The target was the DNA mismatch repair protein MutT from Bacillota.

Target sequence: MKKIILTTMCLICDNDGKYLVEKRIKKDWPGLTFPGGHVEDGENIVDSCIREVKEETGLDIFSPICVGYYEWNESDVRHLSILFKTNTFKGKIKSSKEGQVFFIDKNEIKNHKLSNDFHKILKKFE

Starting nanobody, numbered sequentially along the chain: QVQLVESGGGLVQAGDSLRVSCAGSGFTFRKYLMGWFRQAPGKEREFVASIYSIGITLYADSVRGRFTISRDNAESMMYLQMNSLKPEDTAVYYCAARYSRFGLLISPSDVGYWGQGTQVTVSS

Folding the sequences together gives this model.
């Protein structure tokens, strides 16, 4: 029986069309990605998305819309990431000890190192 | 600084139990996939067990049913309860961590950070 790892990721877009990204400042798993994380037991998927964005970026987001999913299998594990998008947020960005968080022009993303599979995830938002 | 510090290793007899612990600091513990690897003399490090922040676990076939991995995210601790120990379990046991957005922690190449190791010796 495969184990299922359920995660969320959220594209937060500002009024200038910039995307909020995380850039890891630790040596492991370097590169850009979107805010996200694991869905906890008993947690609704949308609530997980909102919680992870708050924890990782300091922002409160509203009305995130599911735009798709990204899945893959690896060993005995099925990974499923539910992808959200919003342009409605409040608060001030706060980076964490895991990495820097900032808005970037979507066309500049390709000029940075991307985390594993992030290029495939970006296509899901096109 | 990321630090992983193992404790609880020692010398035991075959059939005994032993619990080893790993304390993590310098990173957001609940965001990391944590695991145990081991290295016997003259061998490469091999996977023992791993655990996601949400409690889902993976085990090497050689330890399944005998070892139990667990974690306490609030205390930034990970544990390995080793029951029914055999001489072939003798090794240095290493705490391992990887940022856990995606992927597995089942190969040494998956590991982002290693501890210093704790010796477990199982005599016959």
């Amino acid at each position: 029986m495969k184990k299922i790892i359920l995660t969320t990721m959220c594209l937060i877009c500002d009024n200038d069309g910039k995307y909020l990204v995380e850039k890891r400042i630790k040596k492991d798993w370097p590169g850009l990605t979107f805010p996200g994380g694991h869905v906890e037991d008993g947690e609704n998927i949308v609530d997980s998305c909102i919680r992870e964005v708050k924890e990782e970026t300091g922002l409160d987001i509203f009305s995130p819309i599911c735009v798709g999913y990204y899945e893959w299998n690896e060993s005995d594990v099925r990974h499923l990431s539910i992808l959200f998008k919003t342009n409605t947020f409040k608060g001030k960005i706060k980076s964490s000890k895991e990495g820097q968080v900032f808005f970037i022009d979507k066309n500049e993303i390709k000029n940075h190192k991307l985390s594993n599979d992030f290029h495939k995830i970006l296509k899901k938002f096109e | 600084q990321v630090q992983l510090v193992e404790s609880g290793g020692g010398l035991v007899q075959a059939g005994d139990s032993l619990r080893v612990s790993c304390a993590g600091s310098g990173f957001t513990f609940r965001k990391y996939l944590m695991g145990w690897f081991r290295q016997a003399p003259g061998k490469e490090r091999e996977f023992v067990a791993s655990i996601y922040s949400i409690g889902i676990t993976l085990y090497a076939d050689s330890v399944r049913g005998r070892f139990t991995i667990s974690r306490d995210n609030a205390e930034s601790m990970m544990y390995l309860q080793m029951n029914s120990l055999k001489p072939e379990d003798t090794a240095v046991y290493y705490c391992a961590a990887r940022y856990s957005r995606f992927g597995l922690l089942i190969s040494p190449s998956d590991v982002g950070y290693w501890g210093q190791g704790t010796q477990v010796t199982v005599s016959s």

All structures and binding effects described here were computed, not measured.

## Trial 1: CDR3

Arginine in place of Tyr99, with glycine in place of Ile106, was expected to reduce affinity. Tyr99 had packed against the target's Arg24 and Trp29. Arginine formed salt bridges to target Glu56 and Glu98, but left Trp29 and brought positive charge beside Arg24, possibly a poor exchange. Gly106 lost only a glancing contact. The starting design remained the template.

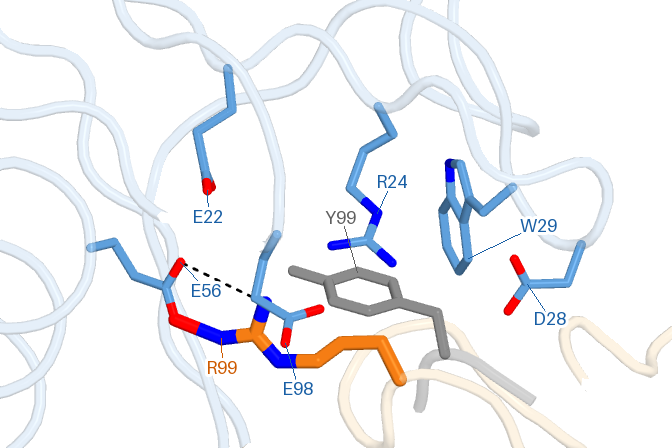
Arginine (orange) in place of Tyr99 (gray), with target Arg24, Trp29, Glu56 and Glu98 (blue). Here and below, any dashes link polar atoms that lie close in one sampled model; a bond that most other predictions lack is treated as absent in the text.

## Trial 2: CDR3

Isoleucine in place of Ser100 and glutamine in place of Arg101 were together predicted to lower affinity, and were dropped. Arg101 had paired with the target's Glu22 and Glu56 and hydrogen-bonded to its Phe34 and Gly36 backbone. Shorter, neutral glutamine kept only packing on target Trp29, a likely cost. Ile100 packed against target His38 but lost the backbone hydrogen bond there.

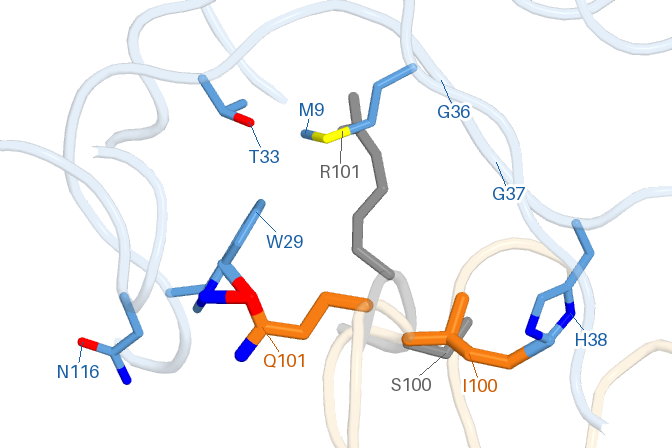
Isoleucine in place of Ser100 and glutamine in place of Arg101, with target Trp29, Gly36 and His38.

## Trial 3: CDR3

With serine in place of Arg98 and lysine in place of Tyr99, expected affinity fell sharply. No reliable binding pose emerged, so the template stood. Arg98 had only grazed the target, making the loss of Tyr99's ring against target Arg24 and Trp29 the more obvious suspect, though neither change was tested alone.

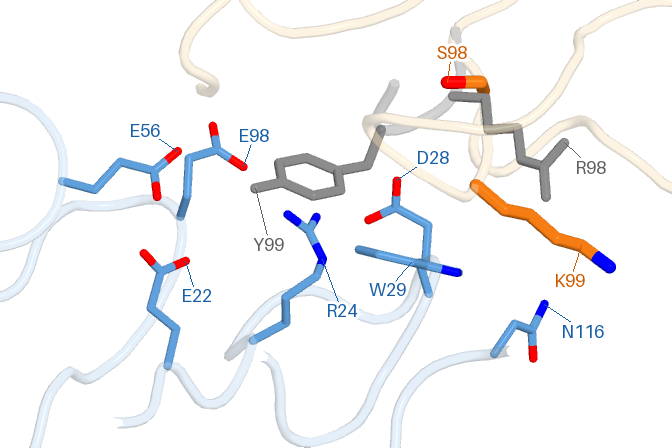
Serine in place of Arg98 and lysine in place of Tyr99, overlaid on the template's pose, with target Arg24, Asp28 and Trp29.

## Trial 4: CDR2

Threonine in place of Gly55, with tyrosine in place of Ile56, was expected to enhance affinity. Where glycine had made no lasting contact, threonine packed against and hydrogen-bonded to the target's Asp41. The binder's Tyr52 also gained a hydrogen bond to target Glu40. These polar contacts may have outweighed the loss of Ile56's packing on target Lys3 and Ile5, since Tyr56 only brushed the surface. Both changes entered the template.

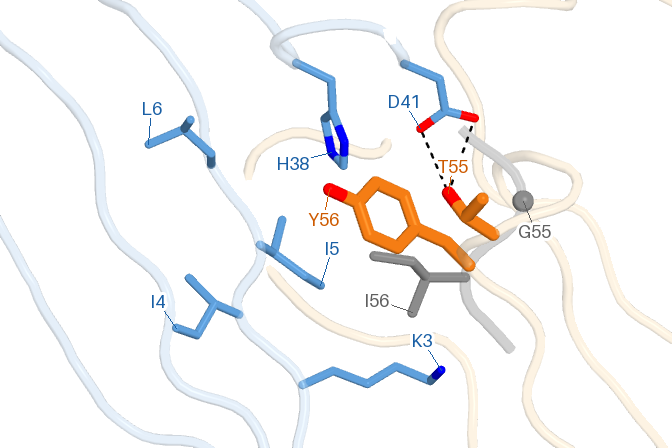
Threonine in place of Gly55 and tyrosine in place of Ile56, with target Lys3, Ile5 and Asp41.

## Trial 5: CDR1 and CDR2

Asparagine in place of Lys31 and histidine in place of Thr55 were expected to reduce affinity greatly, and were discarded. The model found no dependable pose. Lys31 had formed salt bridges with the target's helical Glu52, Glu55 and Glu56, which neutral asparagine could not reproduce. Bulkier histidine may also have fitted poorly beside target Asp41.

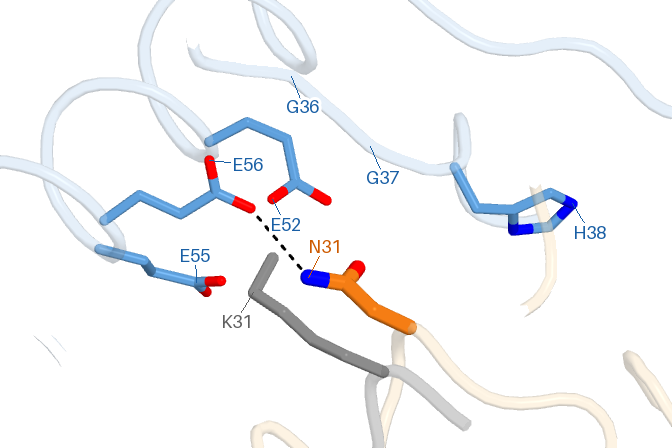
Asparagine in place of Lys31, with target Glu52, Glu55 and Glu56.

## Trial 6: CDR2 and CDR3

Predicted affinity rose with tyrosine in place of Leu58 and arginine in place of Ile106. Isoleucine had scarcely reached the target's Ser75, whereas the long, positive arginine formed a salt bridge with neighbouring Asp76. That seemed the likelier source of the gain, because Tyr58 gave up leucine's packing on target Lys3 and only skimmed Asp76. The template took both changes.

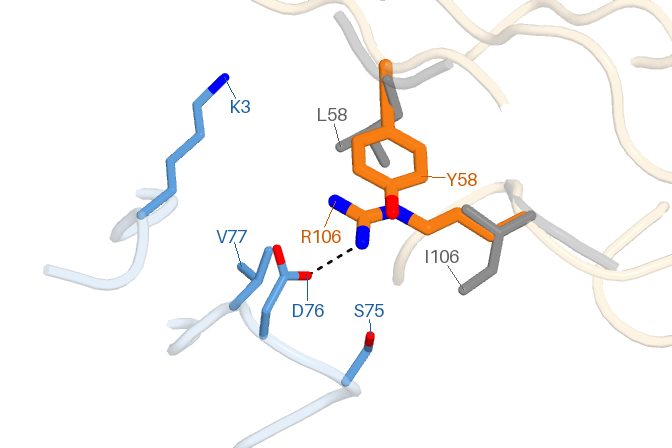
Tyrosine in place of Leu58 and arginine in place of Ile106, with target Lys3, Ser75 and Asp76.

## Trial 7: CDR1

Glutamine in place of Phe27, with arginine in place of Tyr32, brought a large drop in expected affinity. Without a credible pose, the variant was set aside. Tyr32 had offered the target's Glu98 both packing and a hydrogen bond. Phe27 had little target contact, but this position often supports a nanobody's CDR1 loop, so either change could have mattered.

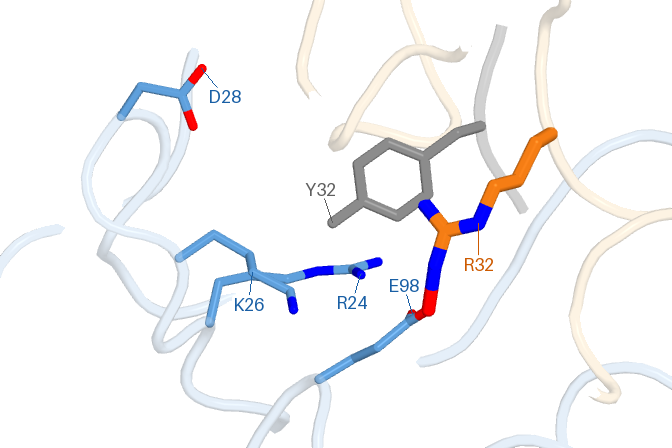
Arginine in place of Tyr32, with target Arg24, Lys26 and Glu98.

## Trial 8: CDR2 and CDR3

Arginine in place of Tyr56 and alanine in place of Phe102 were expected to enhance affinity. Tyr56 had by then settled against the target's Ile5; arginine instead packed on and hydrogen-bonded to His38. Alanine preserved phenylalanine's contact with target Trp29, suggesting that the ring was dispensable. The binder's Arg98 also gained a salt bridge to target Glu74. This variant became the template.

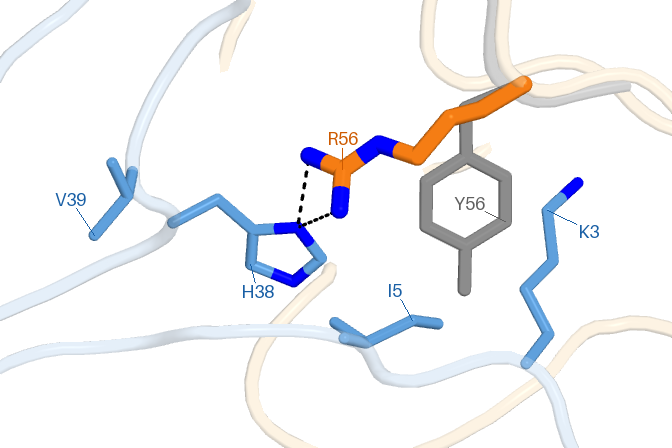
Arginine in place of Tyr56, with target Ile5 and His38.

## Trial 9: CDR3

Tryptophan in place of Tyr99, with lysine in place of Arg106, was expected to reduce affinity substantially, and was not kept. Tryptophan still packed on the target's Arg24 and Trp29 but no longer on Glu98. Lysine retained the salt bridge to target Asp76 but lost the hydrogen bond to Ser75. The binder's Tyr52 and Arg56 also lost hydrogen bonds, so these conservative changes may have shifted the wider fit.

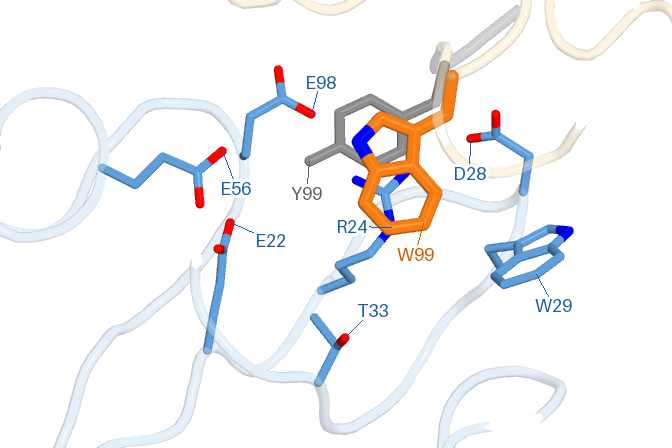
Tryptophan in place of Tyr99, with target Arg24, Trp29 and Glu98.

## Trial 10: CDR1 and CDR2

A steep fall in affinity was predicted for tryptophan in place of Phe27 and threonine in place of Tyr52. Trp27, like phenylalanine, stayed at the edge of the interface. Threonine, probably too short, lost tyrosine's packing on the target's His38 and Glu40 and its hydrogen bond to Glu40. The binder's Thr55 also left target Asp41. The template was unchanged.

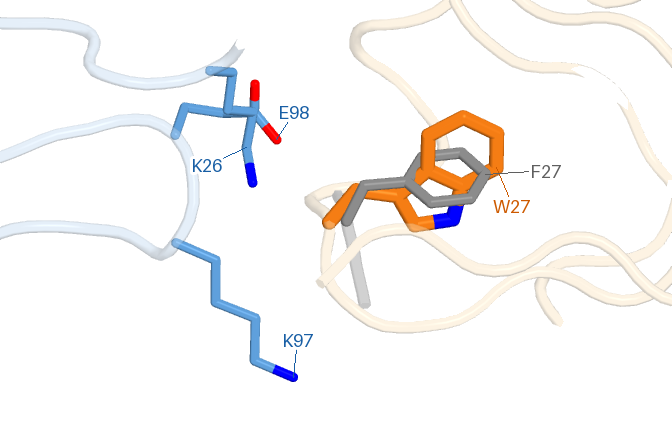
Tryptophan in place of Phe27, with target Lys26, Lys97 and Glu98.

## Trial 11: CDR3

Threonine in place of Leu104 and leucine in place of Tyr113 were expected to reduce affinity, and neither was retained. Thr104 added a hydrogen bond to the target's Glu74 but lost leucine's packing on His79. Tyr113 had lain against target Lys27 and Asp28, hydrogen-bonding to the latter. Leucine, lacking ring and hydroxyl, made no lasting contact, plausibly the greater loss.

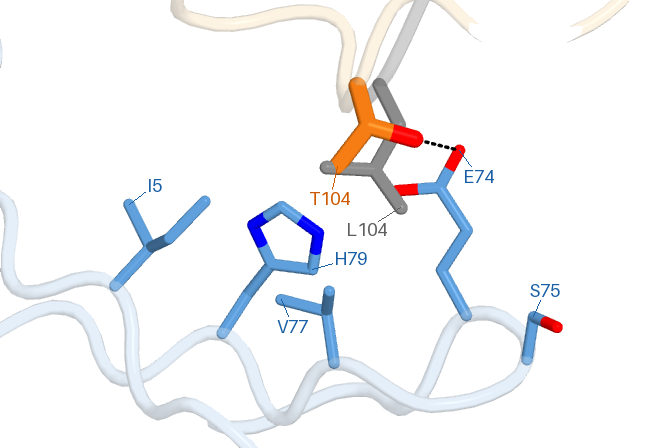
Threonine in place of Leu104, with target Glu74, Val77 and His79.

## Trial 12: CDR2

With asparagine in place of Ser53 and serine in place of Arg56, expected affinity declined. Asparagine lost serine's hydrogen bond to the target's Asp41, while Ser56 was apparently too short to reach His38. The binder's Tyr52 also parted from target Glu40, and its Arg98 from Glu74. The template was kept.

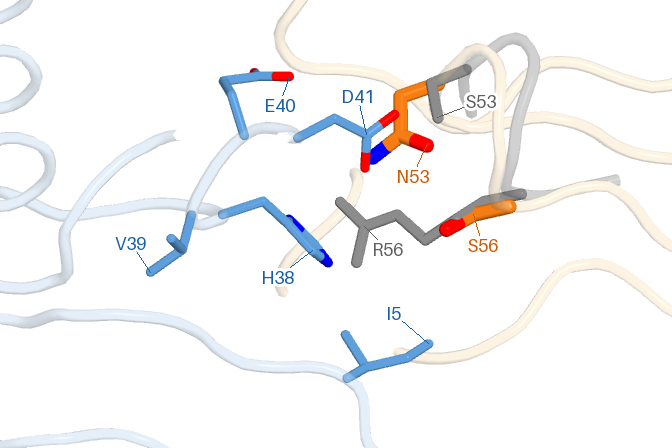
Asparagine in place of Ser53 and serine in place of Arg56, with target His38, Glu40 and Asp41.

## Trial 13: CDR1 and CDR3

Leucine in place of Tyr32, with tyrosine in place of Arg106, was expected to reduce affinity markedly, and was rejected. Neither new residue held a contact. Leucine could not supply tyrosine's hydrogen bond to the target's Glu98, and uncharged Tyr106 lost arginine's bonds to target Ser75 and Asp76. Both sites appeared to favor side chains matched to an acidic partner.

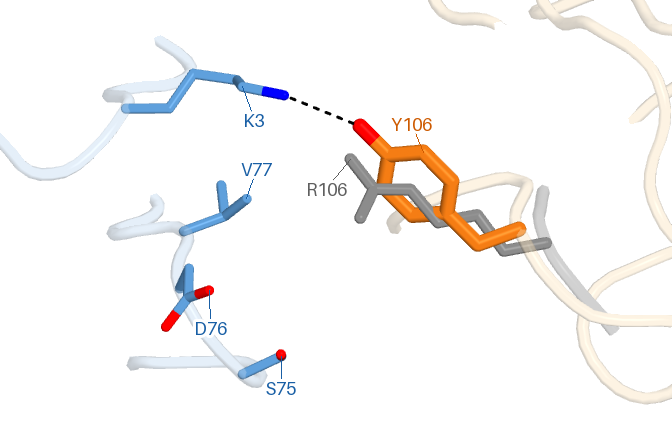
Tyrosine in place of Arg106, with target Ser75 and Asp76.

## Trial 14: CDR1 and CDR3

Glutamine in place of Phe27 and aspartate in place of Tyr99 left predicted affinity far below the template's, and were dropped. No convincing pose was found. Aspartate removed the ring that had packed on the target's Arg24, Trp29 and Glu98, and might have been repelled by nearby acidic residues. Gln27, also present in trial 7, could equally have been responsible.

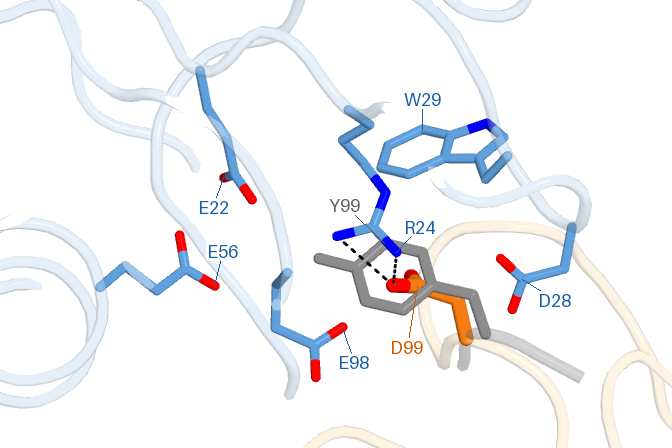
Aspartate in place of Tyr99, with target Arg24, Asp28, Trp29 and Glu98.

## Trial 15: CDR1 and CDR2

Asparagine in place of Thr28, with histidine in place of Ser53, was expected to reduce affinity. Asn28 preserved threonine's contacts with the target's Glu98. His53 traded serine's hydrogen bond to target Asp41 for packing on Glu40, which the binder's Tyr52 vacated, suggesting crowding in CDR2. The template stayed as it was.

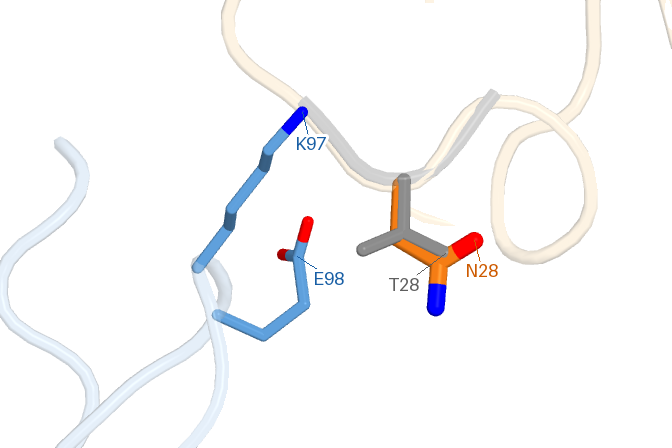
Asparagine in place of Thr28, with target Lys97 and Glu98.

## The final design

The best design came from trial 8 and carried Thr55, Arg56, Tyr58, Ala102 and Arg106. Its modelled interface was confident, and its expected affinity was far above the starting design's.

Final sequence: QVQLVESGGGLVQAGDSLRVSCAGSGFTFRKYLMGWFRQAPGKEREFVASIYSITRTYYADSVRGRFTISRDNAESMMYLQMNSLKPEDTAVYYCAARYSRAGLLRSPSDVGYWGQGTQVTVSS

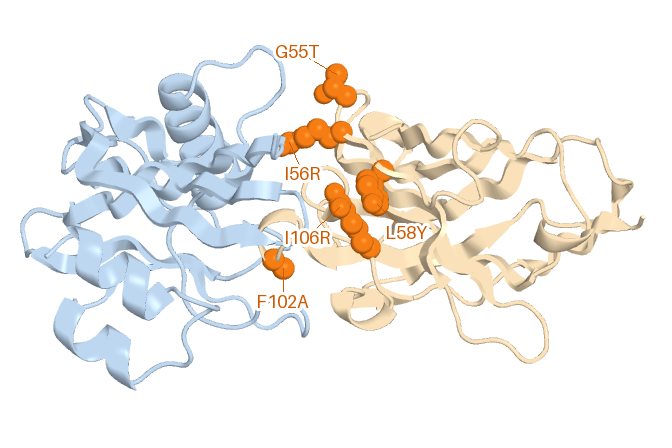
The final complex, with the target pale blue, the binder pale orange and side chains that differ from the start as orange spheres.

## What the target wants

Because changes came in pairs, preferences at single positions remained inferences. The predictions favored positive side chains facing the target's acidic patches: Arg30 and Lys31 at the helix bearing Glu55, Arg98 at Glu74, and Arg106 at Asp76. They also favored tyrosines, which both pack and hydrogen-bond: Tyr32 at target Glu98, Tyr52 at Glu40, Tyr99 at Arg24 and Trp29, and Tyr113 at Lys27 and Asp28.

Small hydroxyl-bearing residues at binder positions 53 and 55 suited target Asp41. Long arginines at 56 and 101 reached target His38 and the Phe34 and Gly36 backbone, respectively. Binder Leu104 supplied packing on target Val77 and His79, while alanine sufficed at 102.

The predictions argued against replacing those tyrosines or Phe27, removing the charge at 31, 101 or 106, or adding bulk at 53 or 55. Even similar side chains, tryptophan at 99 together with lysine at 106, were expected to weaken binding considerably.